# A minibinder on the strands and loops of single-stranded DNA-binding protein

A phenylalanine stood among valines on the strands of the target, a bacterial single-stranded DNA-binding protein, at the site occupied by a 63-residue minibinder. Every structure and binding outcome described here was computed, and none was measured.

Target sequence: MQKGSVNKVVLIGHLGGNPESRFTPSGAAVANFTLATNESWKDSNGEIQDKTEWHRCVMFGKSAELAGDLLKKGQLIYTEGKLQTRNWEDNNGVKRYTTEVVCEQFTMLGRKMESNNSPSQPMNQQNAGPSTEEIDDDLPF

Starting binder sequence: SDILFDRVYNGELTKQEIYDELVELRKNHPEYMDPNMPLEEMSEKELRMYALYVLAQIILAEQ

This is the structural model for those sequences.
């Protein structure tokens, strides 16, 4: 264990859309998708409040190939990965930060397409780096 | 970019070669990188993972 720090993300959520995929000349895959997670709580008036967090997920290697082949909008998955953040400057000179989850593996969790897959917004979250060994071990069933 | 991704992914580059490519990527594609990433302090595994991340983003954006 590296002294004093951990960079680990664990998410269970629904895909916001079909993964976007590309293949390299050697056949390695890269893919991205968004993942919605929901949180509910009761406010001081006793009313139920909901919040959806959108995560930008990036994946590569064998798991990315499987994600592109198997995952569709609304699919519920478990995934593990790491956060990566980059700084960039927009057309107006404003510093921006993008944080992504680099998913190292995923597991499909049942089929929940009908009622729980209606996120109305695109995601601005960003994701981080890969692992080929973990991807190779990540069988979705 | 996709040829370079393959070389990193398939273990064809040394630690120093990955570092050198990241320095060039920082110059040519700063929008996919943190300009303050401490590349000199990173292990081979960390450099490899970061390079794959940066290159994957470039590949996905090229369409």
């Amino acid at each position: 264990m590296q002294k004093g720090s951990v960079n680990k993300v664990v998410l269970i959520g629904h895909l916001g859309g079909n993964p976007e995929s590309r293949f390299t000349p050697s056949g390695a895959a890269v893919a991205n998708f968004t993942l919605a997670t929901n949180e509910s709580w009761k406010d001081s008036n006793g009313e139920i409040q909901d919040k959806t967090e959108w995560h930008r997920c990036v994946m590569f290697g064998k798991s990315a190939e499987l994600a592109g082949d198997l995952l569709k909008k609304g699919q519920l998955i478990y995934t593990e990965g790491k956060l990566q953040t980059r700084n960039w400057e927009d057309n107006n000179g404003v510093k921006r930060y993008t944080t992504e989850v680099v998913c190292e593996q995923f597991t499909m969790l049942g089929r929940k397409m009908e009622s729980n897959n209606s996120p109305s917004q695109p995601m601005n979250q960003q994701n981080a780096g890969p692992s080929t060994e973990e991807i190779d071990d990540d069988l979705p069933f | 970019s996709d040829i370079l991704f393959d070389r990193v992914y398939n273990g064809e580059l040394t630690k120093q070669e990955i570092y050198d490519e990241l320095v060039e990527l920082r110059k040519n594609h700063p929008e996919y990188m943190d300009p303050n990433m401490p590349l000199e302090e990173m292990s081979e595994k960390e450099l490899r993972m970061y390079a794959l991340y940066v290159l994957a983003q470039i590949i996905l954006a090229e369409q």

Initially, the binder's first helix lay against target Thr24 to Ala28, and its third helix crossed target Val30, Gln84, Glu100 and Val102. Both reached that phenylalanine, Phe60, while a binder loop met target Arg86 and Asn87. Each trial edited the best binder so far, called the working design, and was compared with it.

## The first helix and the loop

In trial 1, tyrosines in place of Asp6 and Asp34, with valine in place of Met49, were estimated to diminish binding greatly. Binder Asp6 had hydrogen-bonded to target Thr24 and Ser26, and Asp34 to target Asn87. The variant could not be placed reliably; bulky rings may have disrupted these polar contacts.

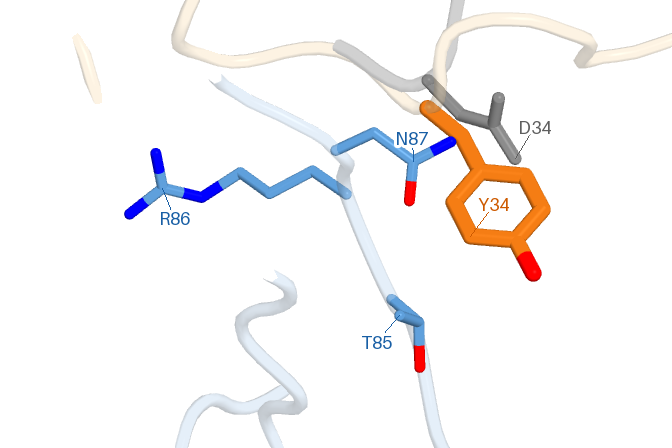
Tyrosine (orange) in place of Asp34 (gray), overlaid on the earlier pose beside target Thr85, Arg86 and Asn87 (blue). The close-ups each come from a single predicted structure, whose polar contacts are dashed; the text follows the consensus of the predictions, so the two can differ.

In trial 2, proline in place of Asp2, glutamine in place of Arg48 and tryptophan in place of Met49 left the predicted hold looser. Only Asp2 had made steady contact, against target Thr24 and Pro25. No dependable pose emerged to show the cause.

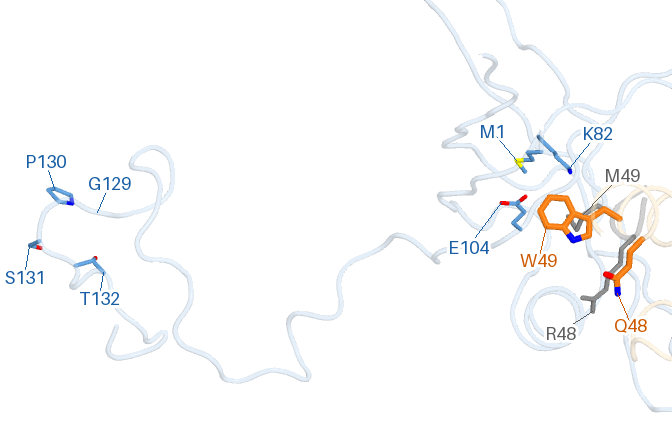
Tryptophan in place of Met49 and glutamine in place of Arg48, with target residues including Lys82 and Glu104.

With asparagine in place of Asp34, the binder of trial 3 was predicted to outperform the working design, and replaced it. A hydrogen bond to target Asn87 gave way to glancing contact with target Thr85, Arg86 and Asn87. These contacts did not explain the gain, though removing the charge may have suited the nearby backbone carbonyls.

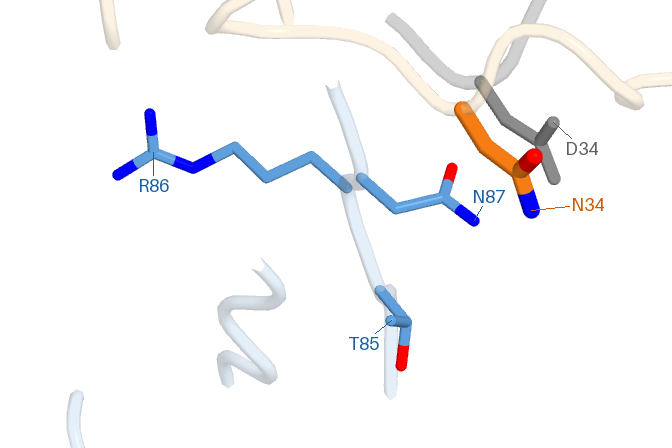
Asparagine in place of Asp34, beside target Thr85, Arg86 and Asn87.

The edits of trial 4, arginine in place of Glu24, aspartate in place of Asn36 and glutamine in place of Glu41, left predicted affinity about the same. None of these positions had contacted the target steadily, and Gln41 merely grazed target Met1. The edits were dropped.

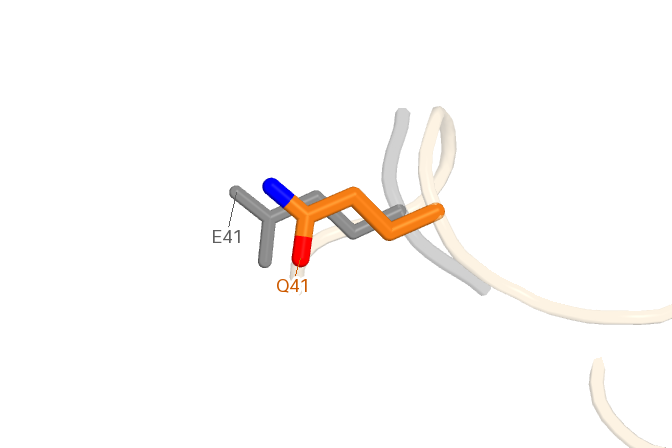
Glutamine in place of Glu41, with no target residue close enough to draw.

In trial 5, with aspartate in place of Glu31, alanine in place of Met33 and tyrosine in place of Arg48, the modelled interaction was undermined. Binder position 31 kept its contacts with target Arg86 and Trp88, but binder residues 33 and 35 lost theirs with target Asn87. Binder Tyr32 newly met target Arg86, suggesting a shifted loop.

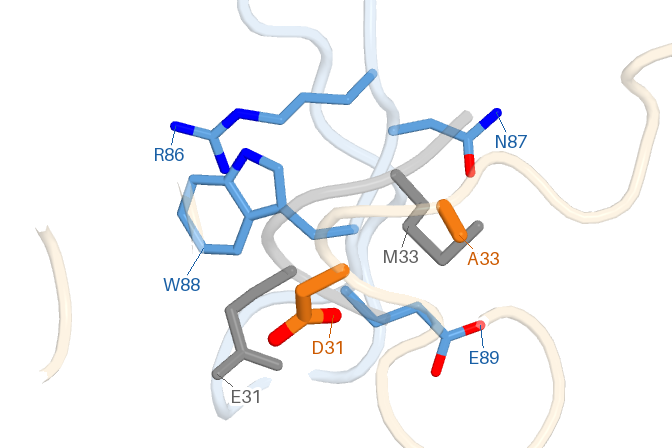
Aspartate in place of Glu31 and alanine in place of Met33, beside target Arg86 to Glu89.

## The third helix and the loop

Following trial 6, which put aspartate in place of Tyr50, valine in place of Gln57 and phenylalanine in place of Leu60, the target was expected to be bound far worse. Asp50 formed a salt bridge with target Lys82, and Phe60 extended to target Glu20 through Arg22. However, position 57 traded its hydrogen bond to target Glu100 for contact with Arg86, and the binder loop lost its bonds to target Arg86 and Asn87. The new contacts apparently did not compensate.

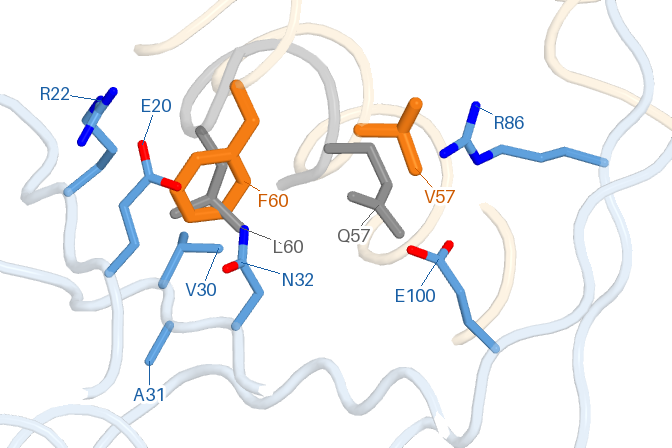
Phenylalanine in place of Leu60 and valine in place of Gln57, with target residues including Arg22, Val30, Arg86 and Glu100.

In trial 7, arginine in place of His29 was estimated to make little difference to binding. Neither side chain engaged the target steadily, and histidine stayed.

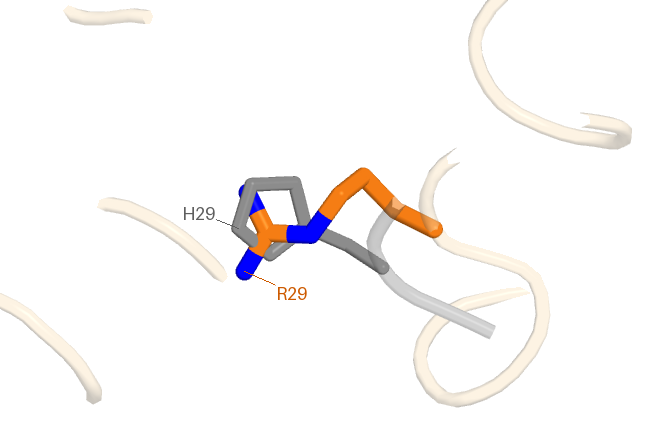
Arginine in place of His29, with no target residue within drawing range.

In trial 8, glutamine in place of Glu31 left the predicted hold much as it was. Both residues lay against target Trp88 and bonded to target Arg86 through their backbone, which probably made the charge dispensable. Glutamate was retained.

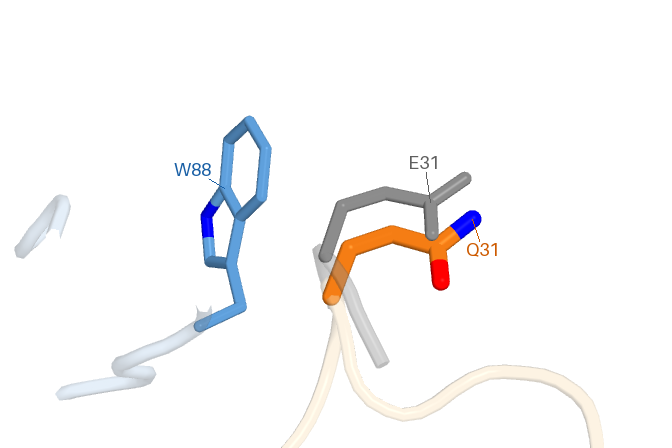
Glutamine in place of Glu31, beside target Trp88.

With proline in place of Asn34, the binder of trial 9 was predicted to fall far short of the working design. The backbone bonds from binder Glu31 and Met33 to target Arg86 and Asn87 disappeared, as did the packing of binder Pro35. Proline restricts the backbone and cannot donate a hydrogen bond, so it probably distorted the loop.

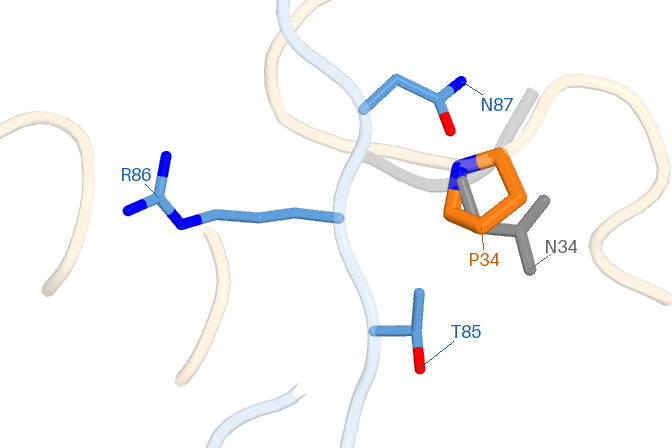
Proline in place of Asn34, beside target Thr85, Arg86 and Asn87.

The edits of trial 10, phenylalanine in place of Pro30, methionine in place of Glu31 and tyrosine in place of Lys45, compromised predicted affinity. Position 31 kept its contacts, position 45 still had no steady partner, and position 30 lost only a faint touch on target Trp88. The contacts offered little explanation.

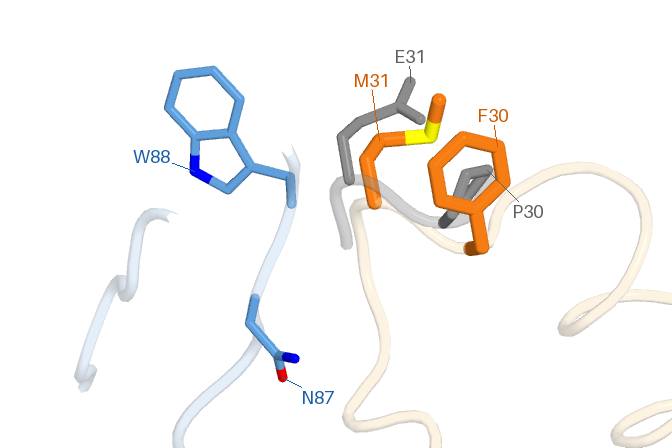
Methionine in place of Glu31 and phenylalanine in place of Pro30, beside target Asn87 and Trp88.

In trial 11, with isoleucine in place of Tyr9, glutamate in place of Lys45 and lysine in place of Gln57, the modelled interaction was severely undermined. Tyr9 had rested on target Ala28 and Gly61, and Gln57 had bonded to target Glu100. Either change could have mattered, but the variant's pose was too uncertain to tell.

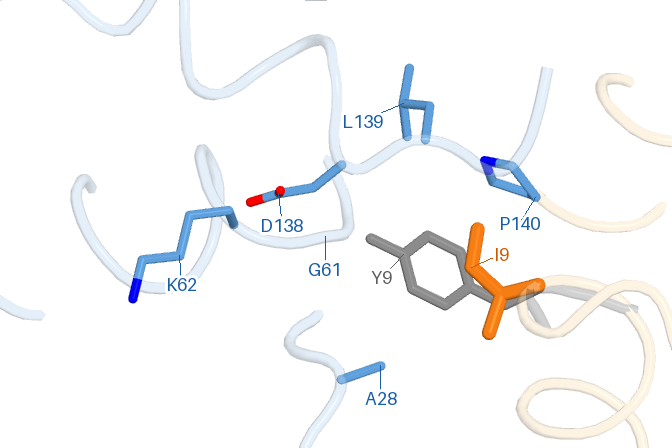
Isoleucine in place of Tyr9, overlaid on the earlier pose near target Ala28, Gly61 and Lys62.

Following trial 12, which put tryptophan in place of Met33, tyrosine in place of Asn34 and valine in place of Met49, far poorer binding was expected. In the working design, Met33 paired backbones with target Asn87 and Met49 touched target Phe60. No trustworthy pose resulted, perhaps because the rings crowded the loop or valine fell short of Phe60.

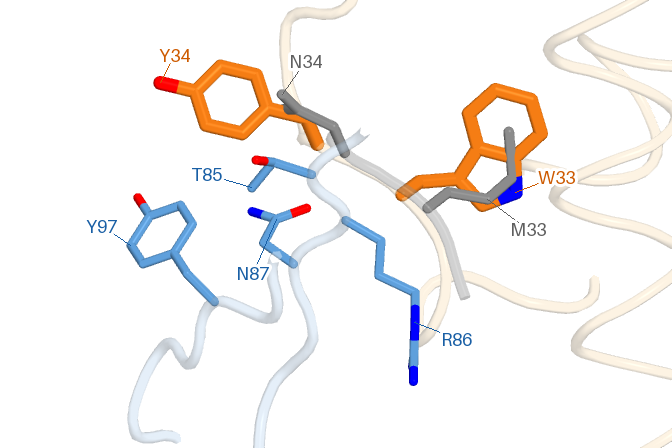
Tyrosine in place of Asn34 and tryptophan in place of Met33, with target Thr85 to Asn87 and Tyr97.

## The strands around target Glu100

In trial 13, alanine in place of Tyr53 was estimated to diminish binding greatly. The tyrosine had covered target Val58, Gln84, Glu100 and Val102 and hydrogen-bonded to Glu100, whereas alanine only brushed the surface. This lone edit suggested that the ring, its hydroxyl or both anchored the helix.

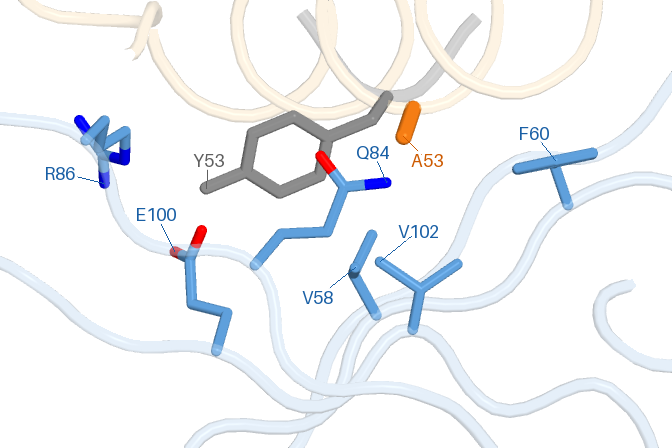
Alanine in place of Tyr53, among target Val58, Phe60, Gln84, Arg86, Glu100 and Val102.

In trial 14, valine in place of Met33, aspartate in place of Glu46 and isoleucine in place of Gln57 left the predicted hold tighter. Position 57 exchanged its hydrogen bond for packing against target Val58, Arg86 and Glu100, whose aliphatic portions plausibly suited isoleucine. Binder residues 31 and 33 lost their backbone bonds, but binder Asn34 now bonded to the backbone of target Thr85 and Asn87. Asp46 made no steady contact. All three edits were carried forward, their separate contributions unresolved.

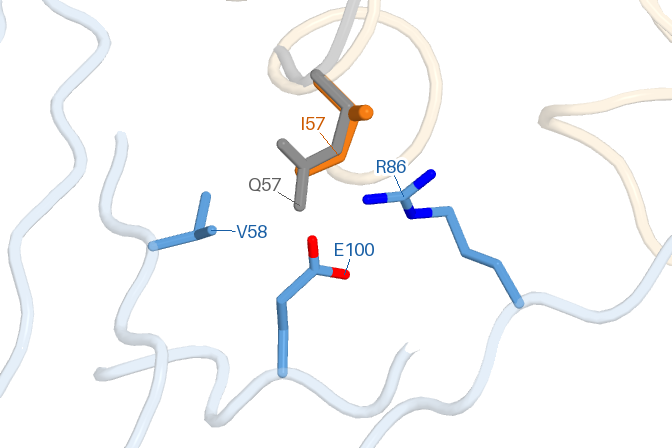
Isoleucine in place of Gln57, against target Val58, Arg86 and Glu100.

## The loops and the interface margin

With serine in place of Thr14, the binder of trial 15 roughly matched the working design in predicted binding. Neither residue had a lasting target contact, and threonine remained.

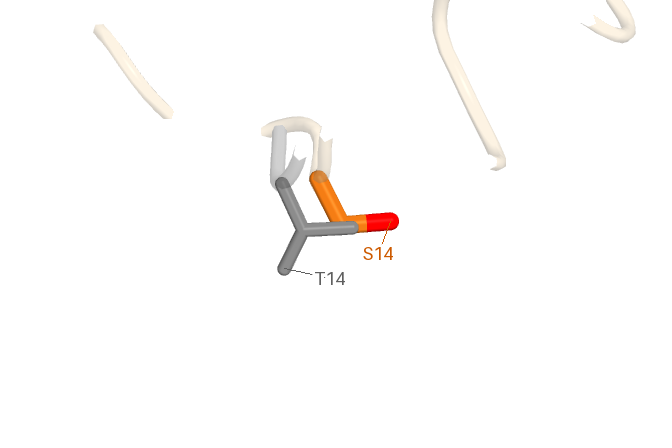
Serine in place of Thr14, with no target residue near enough to show.

The edits of trial 16, serine in place of Thr14, arginine in place of His29 and aspartate in place of Asn36, severely compromised predicted affinity. The variant had no reliable placement, although none of these positions had held the target steadily and each edit had appeared in a neutral trial. The contacts left this unexplained.

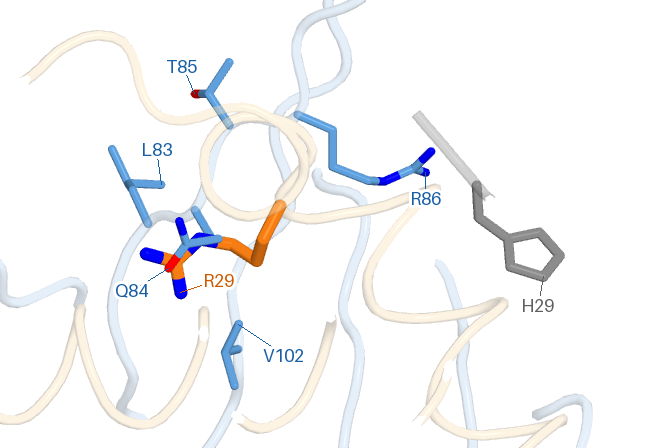
Arginine in place of His29, overlaid on the earlier pose with target Leu83 to Arg86 and Val102.

In trial 17, with arginine in place of His29, alanine in place of Pro35 and aspartate in place of Asn36, the modelled interaction was reinforced. A light touch on target Asn87 passed from binder position 35 to 36, while Arg29 had no steady partner. Removing proline may have relaxed the loop, but no trial isolated that edit. All three entered the working design.

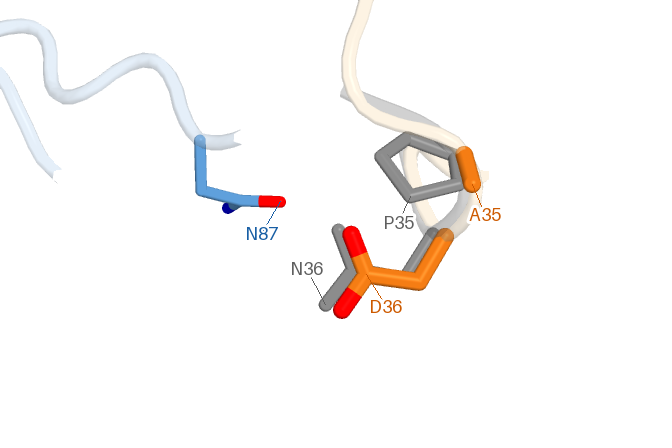
Alanine in place of Pro35 and aspartate in place of Asn36, beside target Asn87.

Following trial 18, which put arginine in place of Glu24, glutamate in place of Asn28 and aspartate in place of Asn34, the target was expected to be bound less well. Of these, only position 34 made steady contact. Aspartate there bonded to target Asn87 but lost the bonds to the target backbone, plausibly because it lacks asparagine's amide donor.

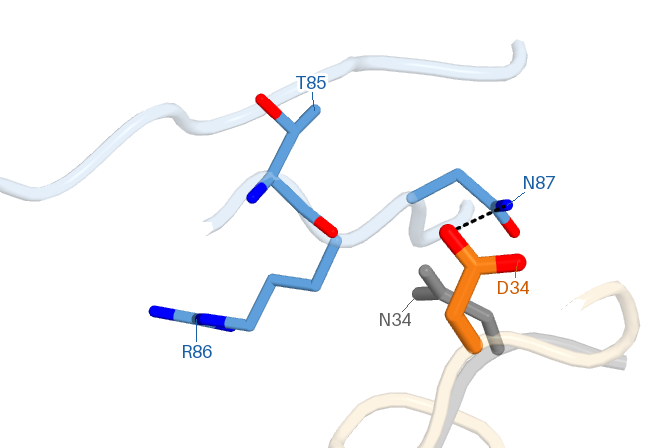
Aspartate in place of Asn34, beside target Thr85, Arg86 and Asn87.

In trial 19, aspartate in place of Tyr9, proline in place of Asn34 and phenylalanine in place of Leu60 were estimated to diminish binding sharply. Position 9 left target Ala28 and Gly61, position 34 lost its hydrogen bonds, and position 60 gave up target Ala31 and Asn32 for Arg22. Proline's effect in trial 9 made it a likely contributor.

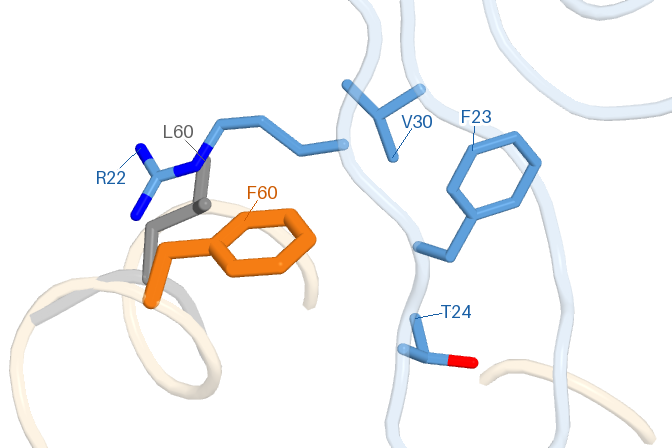
Phenylalanine in place of Leu60, with the old binder overlaid on the new pose beside target Arg22, Phe23, Thr24 and Val30.

## The whole interface

The best design came from trial 17 and was predicted to bind far better than the start, with a confidently modelled interface. It carried Arg29, Val33, Asn34, Ala35, Asp36, Asp46 and Ile57.

Final binder sequence: SDILFDRVYNGELTKQEIYDELVELRKNRPEYVNADMPLEEMSEKDLRMYALYVLAIIILAEQ

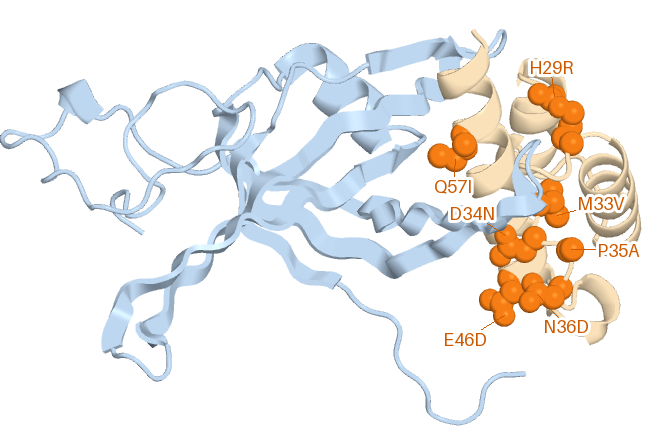
The final complex, with the target pale blue, the binder pale orange and side chains differing from the start as orange spheres.

The predictions most clearly favored two binder residues: tyrosine at 53, spanning the target's strands and bonding to Glu100, and asparagine at 34, offering a neutral amide to the backbone of target Thr85 and Asn87. Aliphatic Ile57 and small Ala35 were favored only within combined edits. Binder Phe5, Met49, Leu52, Ala56, Ile59 and Leu60 supplied hydrophobic cover around target Val30 and Phe60, with polar Asp6 and aromatic Tyr9 alongside, though none was tested alone.

The predictions disfavored alanine at binder position 53 and proline or aspartate at 34. Less certainly, because other edits accompanied them, they also argued against aromatic rings at 34 or 60 and against removing the ring at 9.